A phenylalanine near the start of a helix marks one edge of the site studied on the sce7725 family protein from Enterobacteriaceae. Charged residues lie beside it, and a more hydrophobic stretch lies further along the same helix. A 94-residue minibinder was mutated against this surface, with each mutant made from the current lead and compared with it. All structures and effects on binding were computed rather than measured.

Target sequence, possibly a single domain of the protein: MYYPYFRGKQFELLAIRDTANVMAEAGFTPIIEPVREALNGLERTLKTIKENDGRAIVIINPACGDHSTDGQSIAQLLKNEFSKYEKISVGILLDKSMTIAKVDNLLHSDLVHEVTFIHAGFDEPKALHERFGDGYMILPSNSGHAAK

Starting binder sequence: QSSSFSSSNIKAFLQFFAKKLDKYLSKDGDGGFGEEAIEMLANVVSENPEDPEEKFDEFIEEIRDDDDDDEEGSYLLYLLQALLILYFFIIENQ

Modelled complex:
């Protein structure tokens, strides 16, 4: 399974839209880290993914960009416009600054989609598993590297 | 073992990928990729024949880390990402 990673700049979103049919046919799932304040490009891209019956993982706590301190607008977009499309899931980025308490806070923010953890150097993998079980997929943060 | 990639074979391979991508785009079929960008990608792959994915990922990260959002850099990012997706699609369907 291939999870290509995109930071959601305009031309990265264009690449997703122009390959959405290829990715849906192949079963590839783009991971999107939204880095631009304006989310209209993200919204259009997710609509194109949906039109092609594709999958996507949208990070709601991006590490860089205009939403790096507050991903609430990203989560609200997914809840408001894509709540009934189950093939979009929420990504939670697990970098070294993350804690189990911060993960809990994100999970309690009224998410309506399934959650995928995106591993980016998180220091508490045992505690993550003990707290949340095997019900969450864990993926590497870039280039499809297998994190173990 | 004598079928290792050469620079000319990699260019033909990437041109074949770009042609297949046009089949799956919602745009017209005249191709969305410039020959100069395909030649640049082919040269990158020919310099790294054992692991082209890793080299593509390196270029993608270099372009992403550049604060300059100029049109040429952004178009190259689009091409690299689209071609990498098509590359994996073709490999998985062999």

In the starting model, the binder's fourth helix lay along the site, running from target F11 towards target F28. The third helix and the loop after it supplied salt bridges to target R7, E12 and R36.

The mutation D66Q, in that loop, was predicted to leave binding essentially unchanged. Neither aspartate nor glutamine kept a steady contact with the target. The binder shifted, gaining salt bridges from K20 to target D18 and from D68 to target K9 while losing the one from E61 to target R7. These changes may have offset one another, and the starting design remained the current lead.

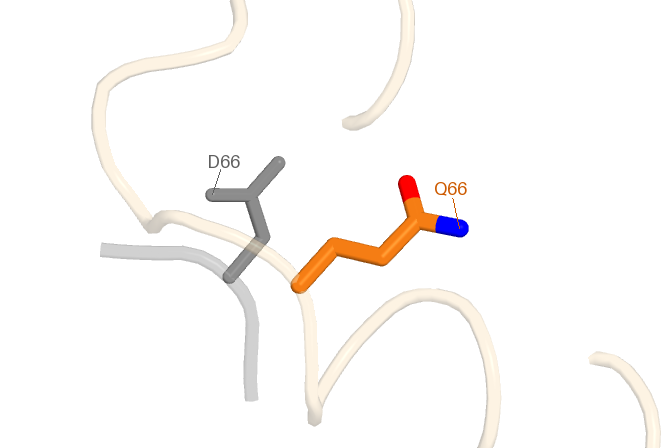
Close-up of D66Q, with the old side chain in gray and the new one in orange; target residues, blue where they appear, are too distant to be drawn here. Here and below, any dashes link polar atoms that lie close in one sampled model; the description keeps to bonds found in a majority of the models.

Y78W, in the fourth helix, was predicted to impair binding severely. The tyrosine had rested against target F11, L14, A15 and D18 and formed a hydrogen bond with D18, whereas the mutant could not be placed reliably on the target. Tryptophan is larger and lacks the hydroxyl, so it probably matched neither the shape of this surface nor its polar edge.

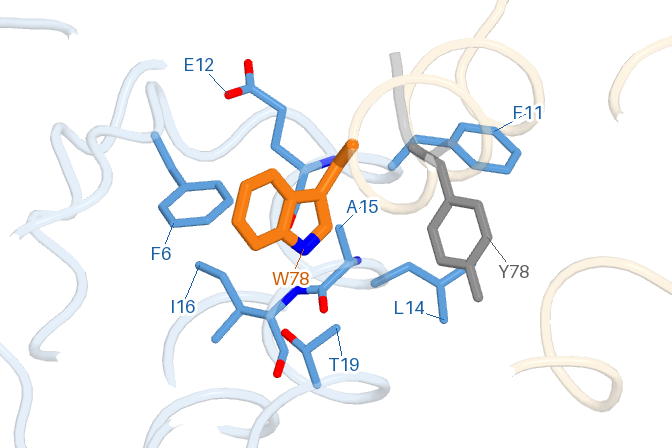
Y78W laid onto the current lead's pose, near target F6, F11, E12, L14 and A15.

One turn earlier in the same helix, S74F was predicted to impair binding. The serine had sat against target F11, and with phenylalanine in its place no dependable bound arrangement emerged. Aromatic rings often pair well, but only where there is room, and the helix may have passed too close to F11 to admit another ring.

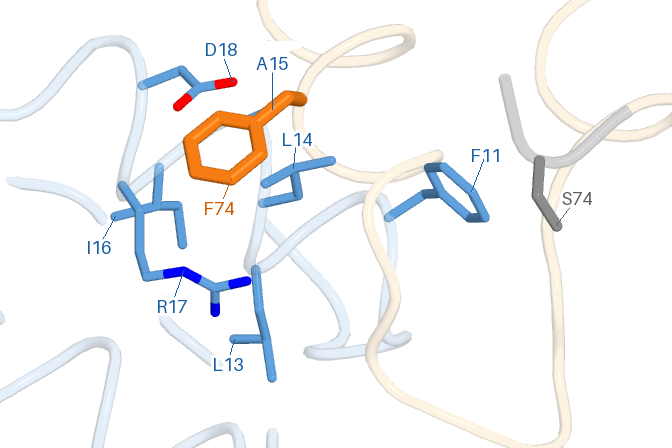
S74F superimposed on the current lead's pose, with target F11, L14, A15 and D18 among the residues drawn.

The double mutant R64K/E92R, altered in the loop and near the end of the fourth helix, was predicted to bind less well. Binder R64 had formed a salt bridge with target E12 and a hydrogen bond to the backbone of target Y5, while lying against target R7 despite their like charges. Binder E92 had touched target F28. The mutant's position on the target was uncertain. Lysine keeps the charge of arginine but lacks its flat, multiply hydrogen-bonding guanidinium group, which could explain the loss, although the two mutations were not separated.

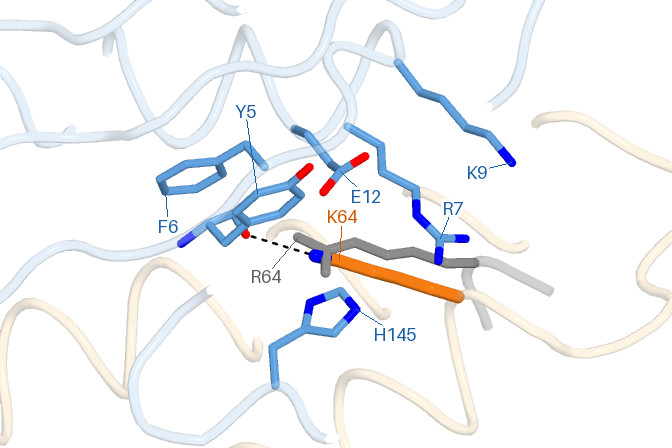
R64K among target Y5, F6, R7, K9, E12 and H145.

With S74I, binding was predicted to be greatly impaired. The close approach of serine to target F11 gave way to a complex that could not be modelled with confidence. Isoleucine branches right beside the backbone, and together with the phenylalanine result this suggested that bulk at position 74 cost more than added hydrophobicity could repay.

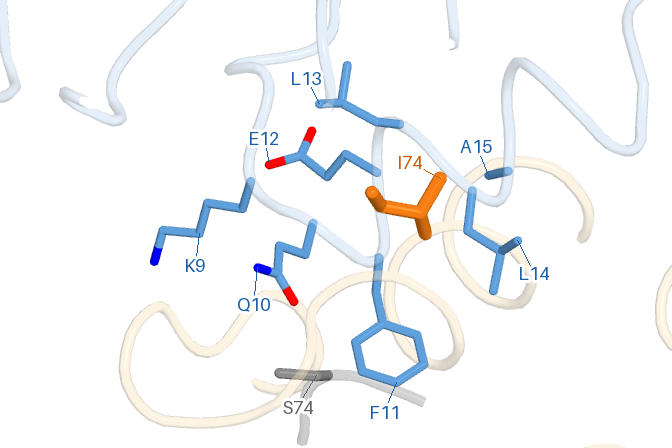
S74I laid onto the current lead's pose, beside target residues K9 to A15, including F11.

F16K, in the first helix, made no appreciable difference to predicted binding. Neither side chain engaged the target steadily, which probably explains why so drastic a chemical change was tolerated. Elsewhere, binder D68 gained a salt bridge with target K9 and binder D57 lost touch with target S143. The mutation was not kept.

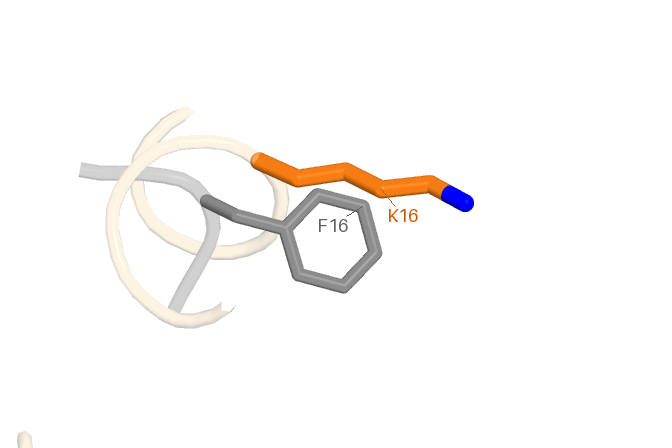
F16K, with no target residue near enough to be drawn.

S8E and Y24F, introduced together in the first helix, left predicted binding about where it was. Position 8 had no lasting target contact before or after, and the faint contact of binder Y24 with target D18 and N21 disappeared with the hydroxyl. Binder E53 came to rest on target Y2, while D57 left target S143. Both mutated positions appeared peripheral, and the starting design was retained.

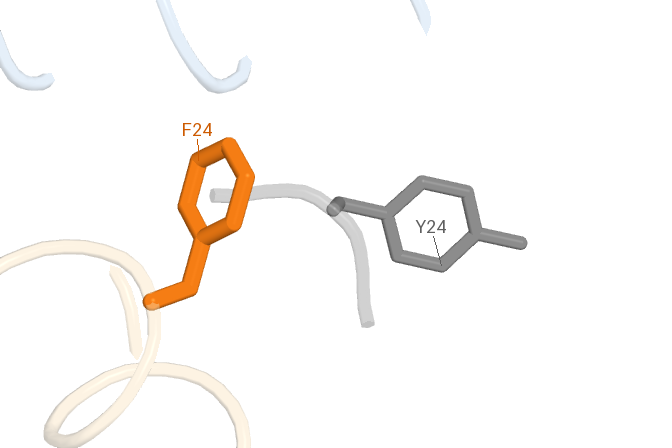
Y24F, with the old binder laid onto the new pose and no target residue within drawing range.

R64L combined with E92L was predicted to impair binding sharply. No credible complex was obtained, so the leucines' contacts could not be assessed. Leucine might in principle suit target F28, the neighbour of binder position 92, but at position 64 it cannot reproduce the arginine's polar bonds to target E12 and Y5. That loss was a plausible cause, though the pair did not isolate it.

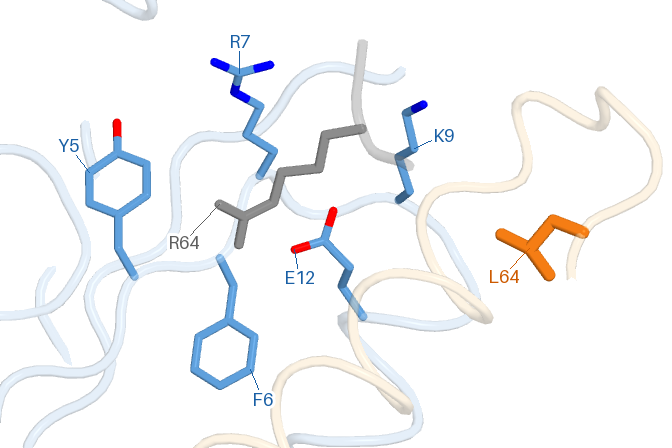
R64L superimposed on the current lead's pose, with target Y5, F6, R7, K9 and E12.

S74G was predicted to improve binding. Where serine had pressed against target F11, glycine only grazed it, and the adjacent binder residue Y75 now lay against the ring. Glycine usually destabilizes a helix, but here removing the side chain apparently let a larger aromatic neighbour reach the target. Limited space would also account for the results with phenylalanine and isoleucine. The S74G mutant became the current lead.

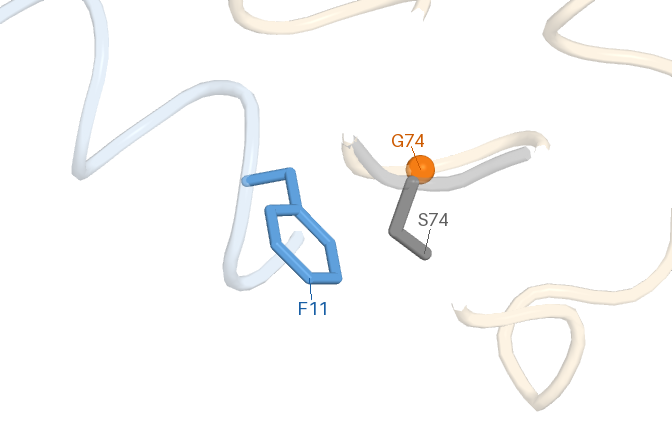
S74G next to target F11.

On this background, E61K in the third helix and R64F in the loop were together predicted to impair binding heavily. Binder E61 had been salt-bridged to target R7, and R64 to target E12, with its hydrogen bond to the Y5 backbone still in place. The mutant had no well-defined binding mode. Lysine would bring a positive charge towards R7, and phenylalanine would leave E12 without its ionic partner, so either mutation or both could have been responsible.

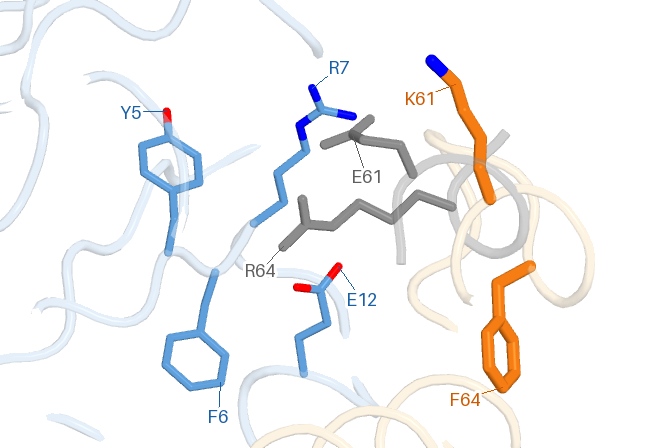
R64F and E61K laid onto the current lead's pose, with target Y5, F6, R7 and E12.

A82K, midway along the fourth helix, was predicted to impair binding. Alanine had only brushed target A15 and T19, whereas lysine lay against A15, D18 and T19 and formed a salt bridge with D18. At the same time, binder E53 lost a hydrogen bond to target H145, D57 parted from target S143, and I85 from target P4. The longer side chain may have nudged the binder out of position, gaining local contacts at the expense of the wider fit.

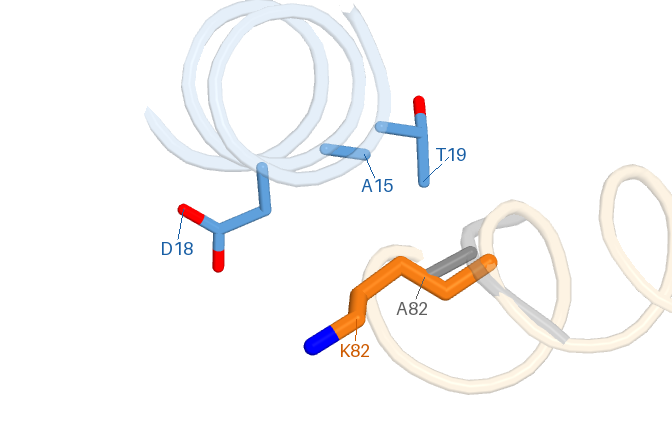
A82K with target A15, D18 and T19.

A large loss of binding was predicted for Y78L. The tyrosine's contacts with target F11, L14, A15 and D18 had persisted in the current lead, but the leucine mutant could not be positioned with any certainty. Since a larger aromatic residue and a smaller aliphatic one both fared badly, hydrophobicity alone seemed insufficient. The ring's shape, the hydrogen bond to D18, or both were probably needed.

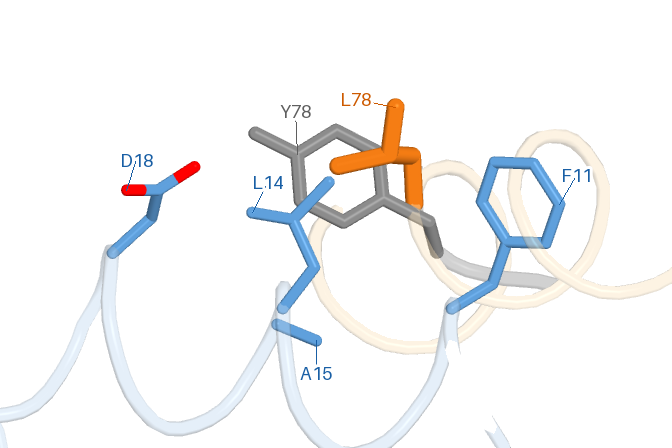
Y78L superimposed on the current lead's pose, against target F11, L14, A15 and D18.

Pairing Y24F with D57E, in the third helix, was predicted to impair binding. Binder F24 reached target L14, where the tyrosine had made no steady contact, and position 57 exchanged its contact with target S143 for packing and a hydrogen bond with H145. Binder I85 moved from target P4 to F28, and both the E53 hydrogen bond to target H145 and the E61 salt bridge to target R7 were lost. Y24F had been tolerated in an earlier pair, so the longer glutamate was the likelier cause, perhaps by competing with E53, but it was not tested alone.

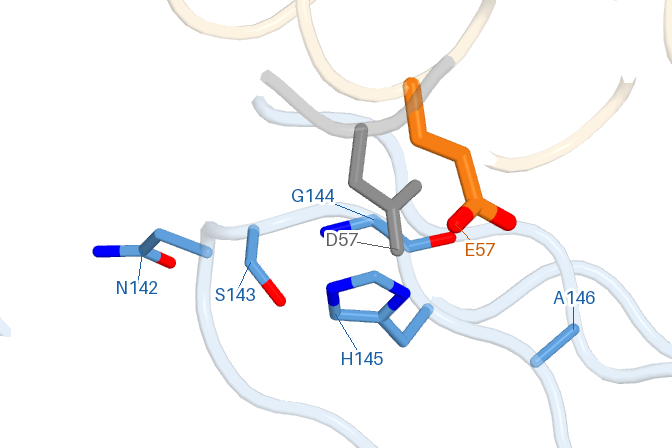
D57E beside target N142, S143, G144, H145 and A146.

F13L, in the first helix, together with E92K was predicted to improve binding greatly. Position 13 had no steady target contact in either form. Binder E92 had touched target F28 and H145 and was hydrogen-bonded to the latter, whereas K92 kept only the contact with F28, which its long aliphatic stem could suit. Binder E53 and F88 also released target H145, and D57 released S143, while binder F5 settled against target N21, V22 and E25. The smaller residue at position 13 may have helped the N-terminal segment approach, but neither mutation could be credited individually. Both joined S74G in the current lead.

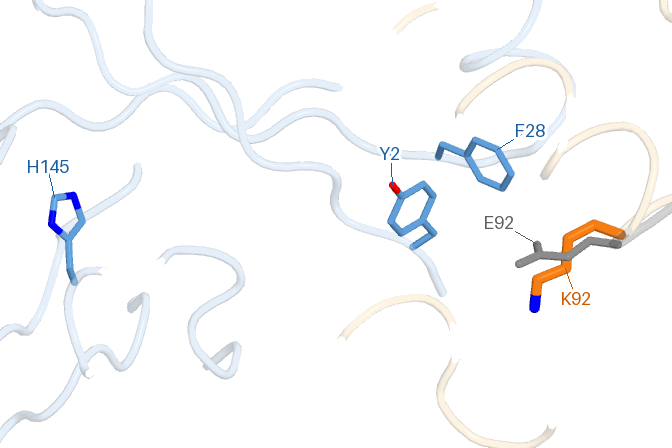
E92K with target Y2, F28 and H145.

E53R, in the third helix, was predicted to impair binding severely. Glutamate and arginine alike rested on target Y2. Binder K92 gained packing and a hydrogen bond to the backbone of target A26, but D69 lost its salt bridge with target R36, Q81 its contact with target A15, and L84 its contact with target Y2. The local contacts did not explain so large an effect, though the scattered losses hinted at a wider disturbance.

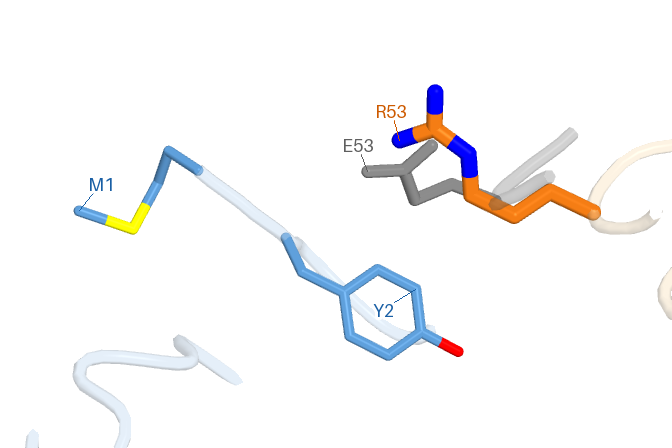
E53R near target M1 and Y2.

For D65R in the loop combined with I85V in the fourth helix, the prediction was weaker binding. Position 65 kept its hydrogen bond to target K9, as might be expected of a bond made through the binder's backbone. Valine still touched target T19 and M23 but no longer reached Y2 and P4 as isoleucine had, and binder D69 lost its salt bridge with target R36. An underfilled hydrophobic patch and a new positive charge near basic target residues were both plausible causes. Neither mutation was kept.

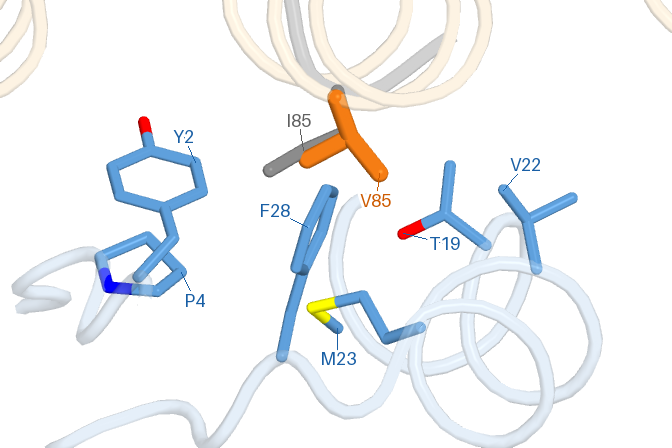
I85V among target Y2, P4, T19, V22, M23 and F28.

The best design overall carried F13L, S74G and E92K. Its interface was modelled with confidence, and it was predicted to bind far better than the starting design.

Final binder sequence: QSSSFSSSNIKALLQFFAKKLDKYLSKDGDGGFGEEAIEMLANVVSENPEDPEEKFDEFIEEIRDDDDDDEEGGYLLYLLQALLILYFFIIKNQ

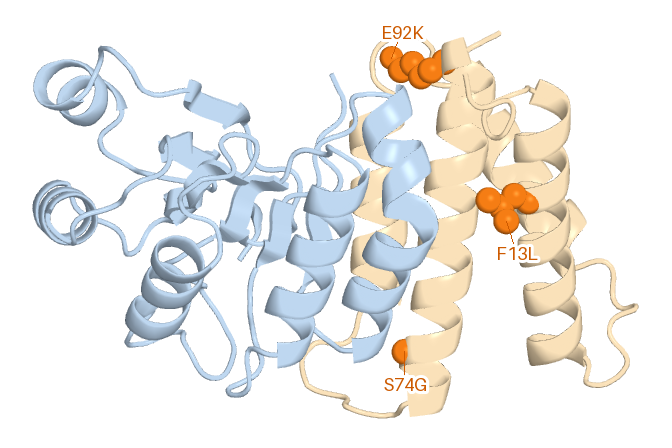
The whole final complex, with the target in pale blue, the binder in pale orange and the mutated residues L13, G74 and K92 as orange spheres.

Taken together, the predictions favored a binder that laid a closely fitting helix along the site. Near target F11, they favored glycine at position 74, with Y75 against the target's ring, and tyrosine at 78 to cover target F11, L14 and A15 and hydrogen-bond to D18. Alanine was preferred to lysine at 82. Further along, binder Q81 was hydrogen-bonded to target E12, and hydrophobic residues at 84, 85, 86, 88 and 89 covered the patch around target Y2, P4, V22, M23 and F28, although none of these positions was tested alone. Lysine at 92 and leucine at 13 were favored as a pair, in a model where binder F5 also joined the interface.

On the polar side, the predictions favored complementary charges, with binder E61 and D69 facing target R7 and R36, and arginine at 64 engaging target E12 and the Y5 backbone, though the evidence here came from modelled contacts and double mutants. They disfavored bulk at 74, tryptophan or leucine at 78, arginine in place of glutamate at 53, and longer side chains that won a local contact while contacts elsewhere were lost.